Client: My target is a CopY family transcriptional regulator from Acidobacteriota. The site mixes arginines and aspartates with small polar residues across loops and helices, so an antibody must compete with water for groups that are already well solvated.

The target sequence is: MTTSNRQLTDLQQAIVDFIWKAGPSTAEQVRAGLAPKYELKDSTIRTLLRRLEDRDYLTHTVDGKVFVYRASVPPRSLAARSVQQIIERFWSGSAEQFLAGMVDEQVLTPAQIRKLAARVKNRK

The starting antibody Fv is: VH: QVQLVQSGAEVKKPGASVKVSCKGSGYTFANFYMHWVRQAPGQRLEWIGEIDLENGETKYNQKFKGRVTLTVDISASTAYMELSSLRSEDTAVYYCAREKNSRGYNAFDIWGQGTLVTVSS VL: DVVMTQSPLSLPVTPGEPASISCRSSQSLLDENGINQLNWYLQKPGQSPQLLIYGAFLRASGVPDRFSGSGSGTDFTLKISRVEAEDVGVYYCMQSHYIPFTFGQGTKVEIK

Folding the sequences together gives this model.
């Protein structure tokens, strides 16, 4: 028996996904955005947001009298940590060797690497 | 500021029961799992069980099956561990510990001070 | 139950020197989210355990950077780059992937 029961519920995941996609969101914006699939009371959404924040999925800032929630890190941050562990174990901690290996194994193409490199350059 | 404070030491006879309390402060009590761990003299730490403080669901180490009950009083921000049919080998320091579960990491980030339970005839 | 095996069980050290503690699990601790559910605790004399490392390599809040964790799957290591007098105590690894959670035997670190 594993601890897989600690995963986010479908509703909790929907909240995190909504805020990630929509950007900074109030409780009412989240509640409205989840309708009609999830029709929640105001008190319910606020409780879920606070629990997600206590578990470090969300942070908030205050804008006047309301909390504005943001995803603390992209949902992919857990996957990024897993990839870092793979890089450490199999690629000697070298991201360069990892990416080269992914091209060698045809998981990535040279064209994909060039496109990603251009995106990184343009962020500067 | 975030802390867990446990009830005081207990001396019990074999066959009796003990109920240890663990009061949380400085955080939203119901949002976290609570765990119970014990340490007998000269022995390793031993996990007893967990309770999801939001919904009261429990999981137990089967070593203690039928003898341990974990409960919570949310309004009092207090978790309880009751161990029945005590034996001399149950003599140990009993700890409560909070699991933060920060984005899927199941670590115990806050521990109570421990409660010594002595079982002697 | 997952068996956690630490070595060494006793580790006398000279202050300022490095220390290394091994922890091996009988099953892989890598979960479905790619997290190694391996935690390290220090129990200083007369104190409750305190969290040092979680997720095999992440330092808990307030833990000095002389502590580092590594490993994956079944083999894990805790390193102290330069042991200080305040580092004495018993170090435990704990797996938190399988119920019941299980601890290693402990490694007693002491100044010689």

Consultant: All the structures and binding effects I describe are computed predictions, not laboratory measurements. Numbering is sequential along each chain, and I mark antibody residues as heavy or light.

Client: Take heavy R103Y, in CDR-H3. The arginine lies against target D56 and Y57, and its backbone hydrogen bonds to that of target R55.

Consultant: The variant is less likely to bind, by the model. It has no reliable placement on the target, so I can only suggest that a rigid ring suits this spot less than a long, flexible, charged side chain.

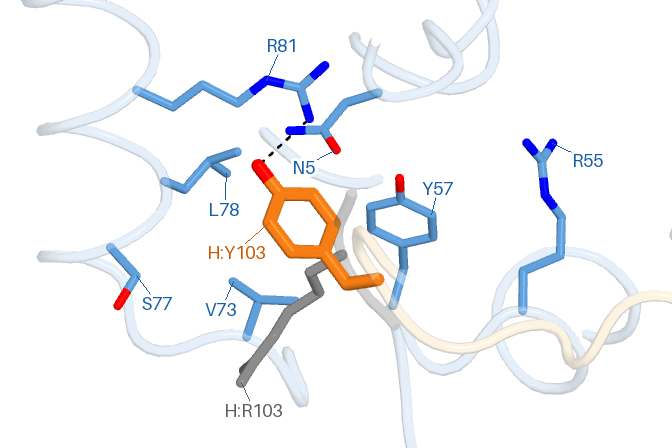
Heavy R103Y, with the old side chain in gray, the new in orange and target residues including R55, Y57 and V73 in blue. Dashes in these pictures mark polar contacts in a single prediction; the text goes by what most predictions agree on, which may be fewer bonds.

Client: What about heavy K100R? That CDR-H3 lysine forms a salt bridge with target D56.

Consultant: The modelled interaction is essentially unchanged. Arginine makes the same bridge, so either positive group seems adequate. The lysine stays.

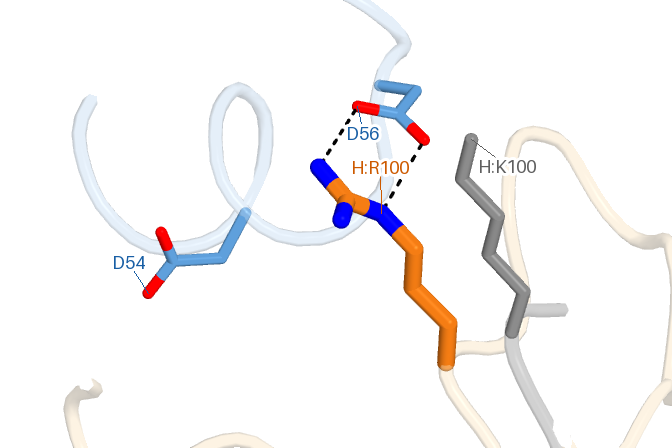
Heavy K100R beside target D54 and D56.

Client: Heavy N31, in CDR-H1, rests against target R51 and D54 and hydrogen bonds to the latter. How does heavy N31L fare?

Consultant: The modelled interface deteriorates, and no dependable pose emerges. Leucine is similar in size, but its side chain cannot hydrogen bond, which is probably a liability between charged neighbours.

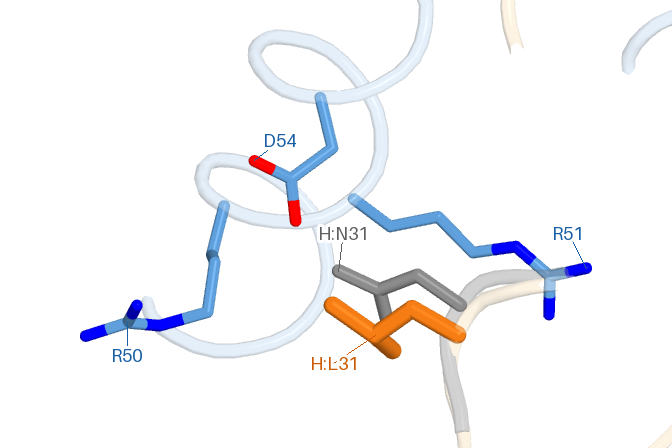
Heavy N31L with target R50, R51 and D54.

Client: And light F101W, where the CDR-L3 phenylalanine contacts target T3?

Consultant: The modelled interface improves greatly, making this the best design so far. Tryptophan keeps the contact with target T3 and adds a hydrogen bond to it. Heavy N106 loses its own bond to that threonine, and heavy K59 leaves target M1. The likely advantage is that an indole offers both an aromatic face and a hydrogen bond donor, suiting threonine's methyl and hydroxyl character.

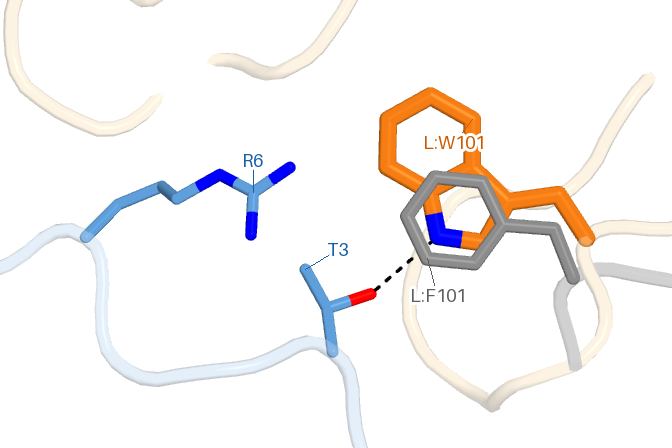
Light F101W with target T3 and R6.

Client: On that background, what does heavy S102Y do? The CDR-H3 serine hydrogen bonds to target D56.

Consultant: It weakens the modelled interaction, so serine stays. Tyrosine lies against target D56 and P75 but lacks the hydrogen bond. Extra surface apparently does not compensate for depriving the aspartate of a polar partner.

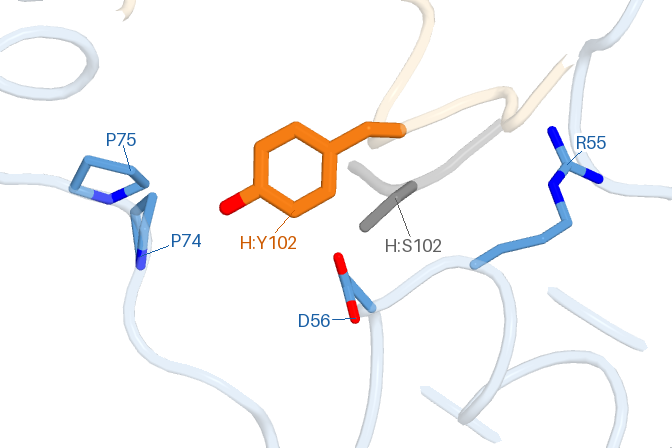
Heavy S102Y among target R55, D56, P74 and P75.

Client: Heavy Y33Q replaces a CDR-H1 ring that leans on target R6. What follows?

Consultant: By the model, binding is about as likely as before, and the substitution is not kept. Glutamine also leans on target R6, while heavy R103 gains contact with target V73. An aromatic ring seems unnecessary for this contact.

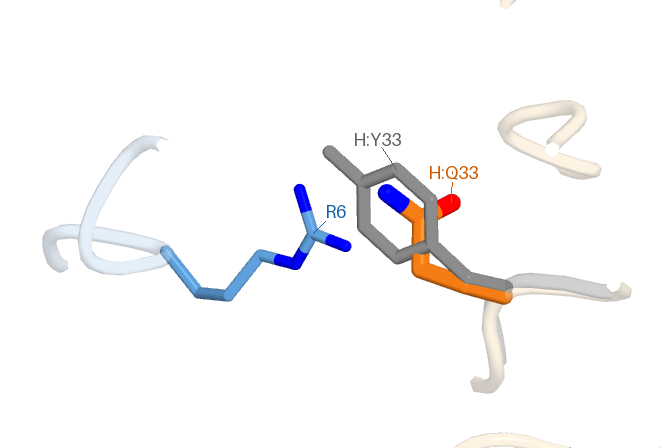
Heavy Y33Q near target R6, with the old binder overlaid on the new pose.

Client: Heavy T28, also in CDR-H1, only grazes target R50 and D54. What happens with heavy T28D?

Consultant: The modelled interface holds level, and threonine remains. Aspartate forms a salt bridge with target R51, but heavy N31 shifts from target D54 toward R51 and R55, and heavy R103 loses its backbone bond to target R55. The gains and losses plausibly cancel.

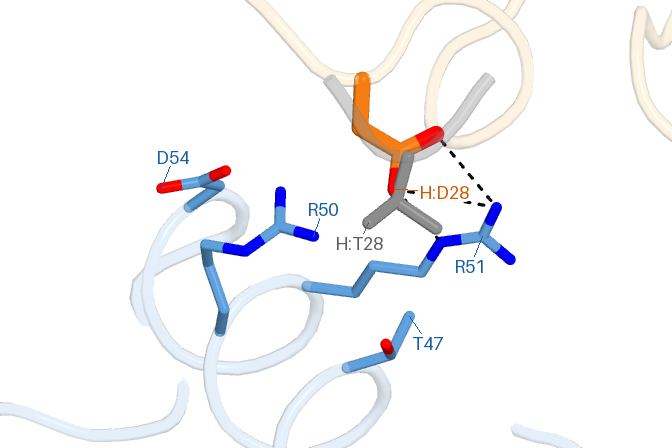
Heavy T28D with target T47, R50, R51 and D54.

Client: Consider light S96T. This CDR-L3 serine bonds to target T3 through its backbone.

Consultant: The modelled interaction gets stronger, so light S96T + F101W becomes the best design so far. The backbone bond persists, and heavy Y33 gains a hydrogen bond to target N5. The local contacts do not explain the gain, though a branched side chain may steady the loop.

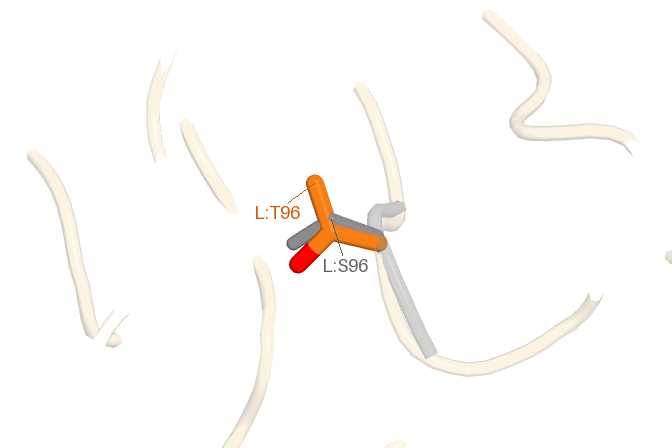
Light S96T, with the old binder overlaid on the new pose and no target residue near enough to draw.

Client: What of heavy R103F? The arginine now hydrogen bonds to the backbones of target R55, D56 and S72, and touches Y57 and P74.

Consultant: This variant is far less likely to bind, by the model, and its position on the target is uncertain. Phenylalanine has no side-chain donors for backbone carbonyls. Together with the tyrosine result, that suggests a ring cannot replace arginine's flexible, polar reach.

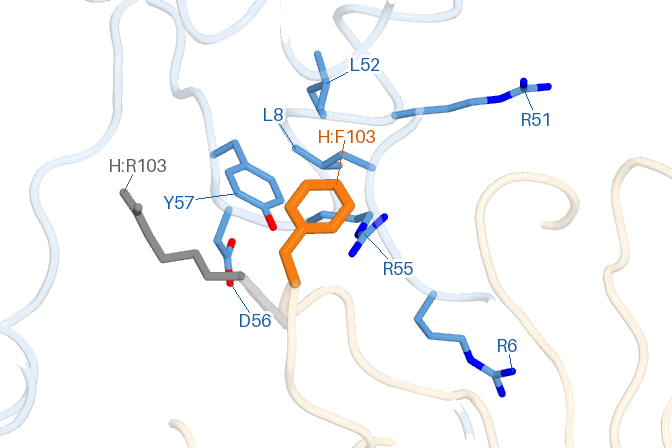
Heavy R103F overlaid on the earlier design's pose, with target residues including R55, D56 and Y57.

Client: Light H97, in CDR-L3, touches target T2 and bonds to T3 through its backbone. How does light H97Y compare?

Consultant: There is little change in the modelled interaction, so histidine stays. Tyrosine preserves the contact with target T2 and the backbone pairing with T3. Light I99 gains contact with target T3, while light W101 loses its hydrogen bond there. The position probably tolerates the swap because it works largely through its main chain.

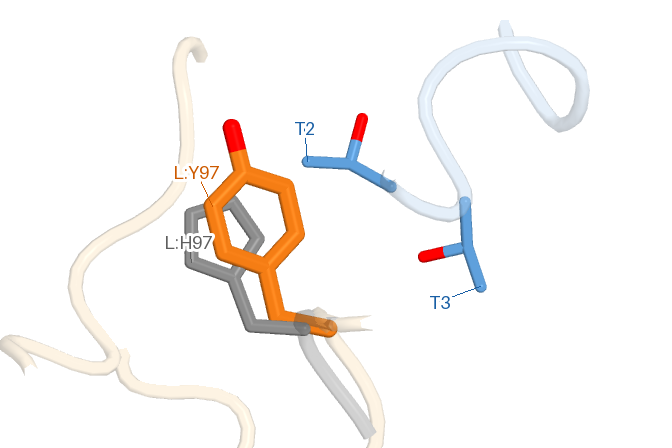
Light H97Y by target T2 and T3, with the old binder overlaid on the new pose.

Client: And heavy E99Y? The CDR-H3 glutamate makes a salt bridge with target R6.

Consultant: The modelled interface deteriorates sharply. Tyrosine touches target R6 but cannot balance its charge, and the bond from heavy Y33 to target N5 also disappears. I infer that mere contact is a poor substitute for an acid here.

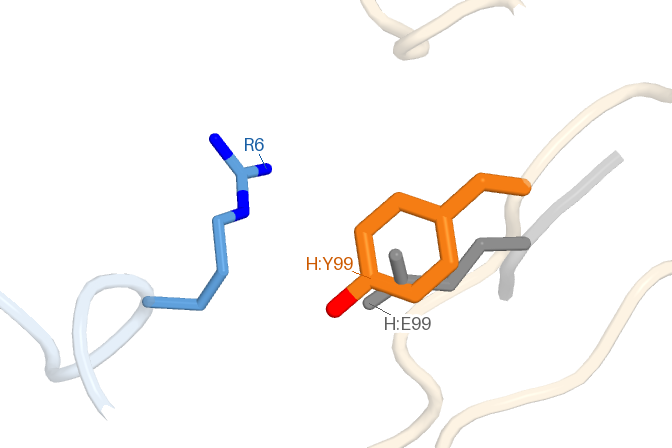
Heavy E99Y next to target R6.

Client: Heavy H35, in CDR-H1, makes only glancing contact with target R6. What does heavy H35Q do?

Consultant: The modelled interaction gets much weaker. Glutamine is just as peripheral, but its surroundings rearrange. Heavy N101 loses its contacts with target R55, and heavy Y33 its bond to target N5, while heavy D52 pairs with target R51 and heavy N106 bonds to target R6. The direct contact does not explain the drop; histidine may support the neighbouring loops.

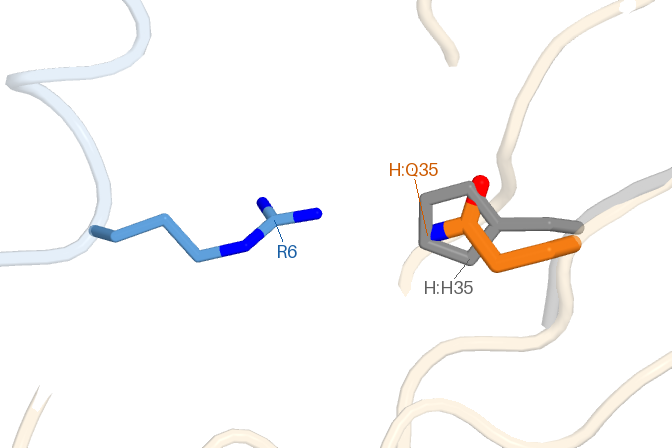
Heavy H35Q near target R6, with the old binder overlaid on the new pose.

Client: Heavy N106, in CDR-H3, just brushes target T3 and R6. What about heavy N106L?

Consultant: Binding becomes more likely, by the model, and heavy N106L joins the two light substitutions in the best design so far. Leucine settles against target R6. Heavy K59 gains a hydrogen bond to target S4 and no longer sits near the like charge of R6, although heavy Y33 and N101 lose their bonds to target N5 and R55, respectively. Leucine may suit the arginine's hydrocarbon stem, and reduced repulsion may help too.

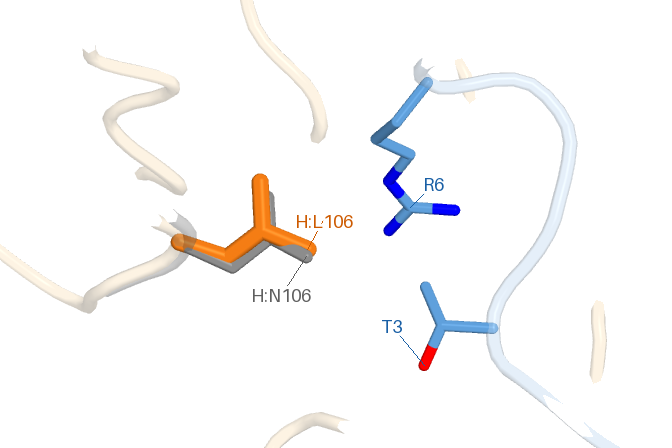
Heavy N106L with target T3 and R6.

Client: How does heavy E99D fare, at the glutamate paired with target R6?

Consultant: The modelled interaction weakens. Aspartate retains the salt bridge, but heavy S102 loses its packing against target D56. A shorter acid may pull the loop out of position to reach its partner. With the tyrosine result, this suggests that both charge and length matter.

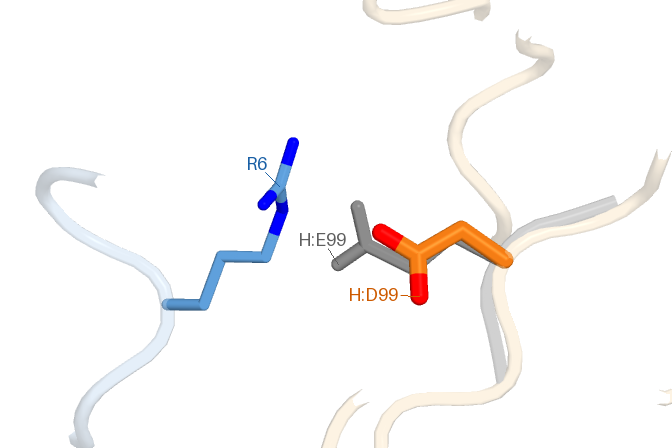
Heavy E99D next to target R6.

Client: And heavy N31D? The asparagine touches target R51 and D54, with a hydrogen bond to D54.

Consultant: The modelled interface is about as good as before, so asparagine stays. Aspartate bridges to target R50 and R51, but faces the like charge of D54 without the hydrogen bond. Heavy Y105 and light F57 also lose contact with target L78. Attraction probably offsets these costs, a compensation that leucine cannot offer.

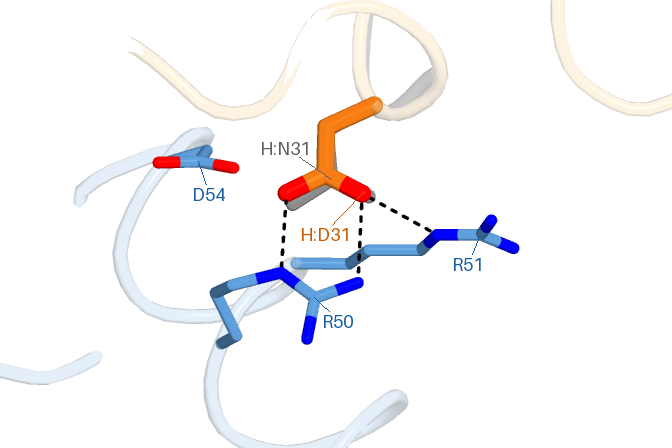
Heavy N31D among target R50, R51 and D54, with the old binder overlaid on the new pose.

Client: Heavy E50, in CDR-H2, also forms a salt bridge with target R6. What is predicted for heavy E50Y?

Consultant: The model makes it far less likely to bind and gives no trustworthy arrangement of the complex. The probable causes are the loss of a countercharge for target R6 and crowding by the larger ring.

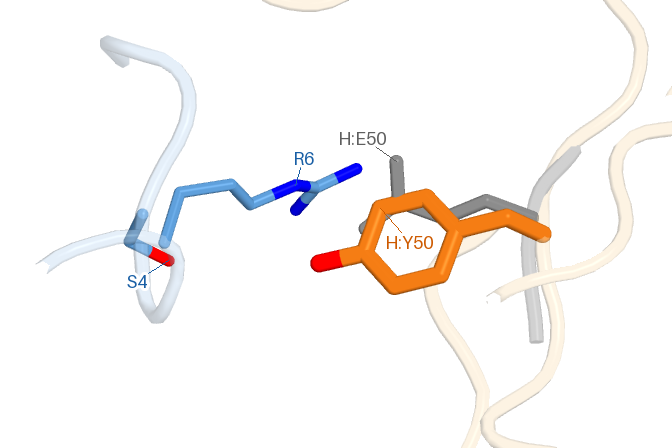
Heavy E50Y overlaid on the earlier design's pose, with target S4 and R6.

Client: What about heavy R103N? The arginine still bonds to the backbones of target R55, D56 and S72 and lies against Y57 and P74.

Consultant: The modelled interface deteriorates. Asparagine keeps the links to target R55, D56 and Y57, but misses S72 and P74. Heavy Y105 and light F57 lose contact with target L78, despite gains elsewhere at target N5 and R51. Polarity seems to preserve the nearer contacts, while the farther ones need arginine's length.

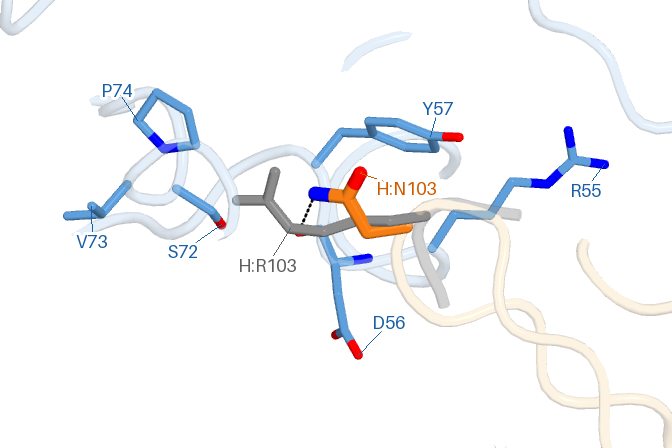
Heavy R103N with target residues including R55, D56, Y57, S72 and P74.

Client: Which design comes out best overall?

Consultant: The one with heavy N106L and light S96T + F101W. By the model, it is far more likely to bind than the starting antibody, and its interface is predicted with confidence.

Its sequence is: VH: QVQLVQSGAEVKKPGASVKVSCKGSGYTFANFYMHWVRQAPGQRLEWIGEIDLENGETKYNQKFKGRVTLTVDISASTAYMELSSLRSEDTAVYYCAREKNSRGYLAFDIWGQGTLVTVSS VL: DVVMTQSPLSLPVTPGEPASISCRSSQSLLDENGINQLNWYLQKPGQSPQLLIYGAFLRASGVPDRFSGSGSGTDFTLKISRVEAEDVGVYYCMQTHYIPWTFGQGTKVEIK

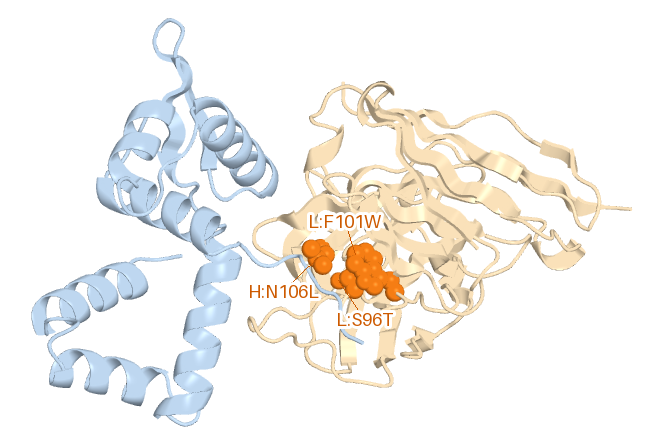
The whole final complex, with the target in pale blue, the binder in pale orange and side chains that differ from the start as orange spheres.

Client: What does this target want from a binder?

Consultant: The predictions favor surrounding target R6 with glutamates at heavy 50 and 99 and a nonpolar leucine at heavy 106, with histidine retained nearby at heavy 35. Along target M1 to T3, they favor backbone pairing with CDR-L3, threonine at light 96 and a ring that can donate a hydrogen bond at light 101. Around target D54 to Y57, they favor a polar residue at heavy 31, a positive charge at heavy 100, a small hydroxyl at heavy 102 and arginine at heavy 103, long enough to reach target S72 and P74.

They argue against tyrosine at heavy 50, 99 or 102, rings at heavy 103, shorter side chains at heavy 99 or 103, glutamine at heavy 35 and leucine at heavy 31. Extra acids facing target R50 and R51 bring no predicted net gain, so weigh any new salt bridge against the contacts it displaces.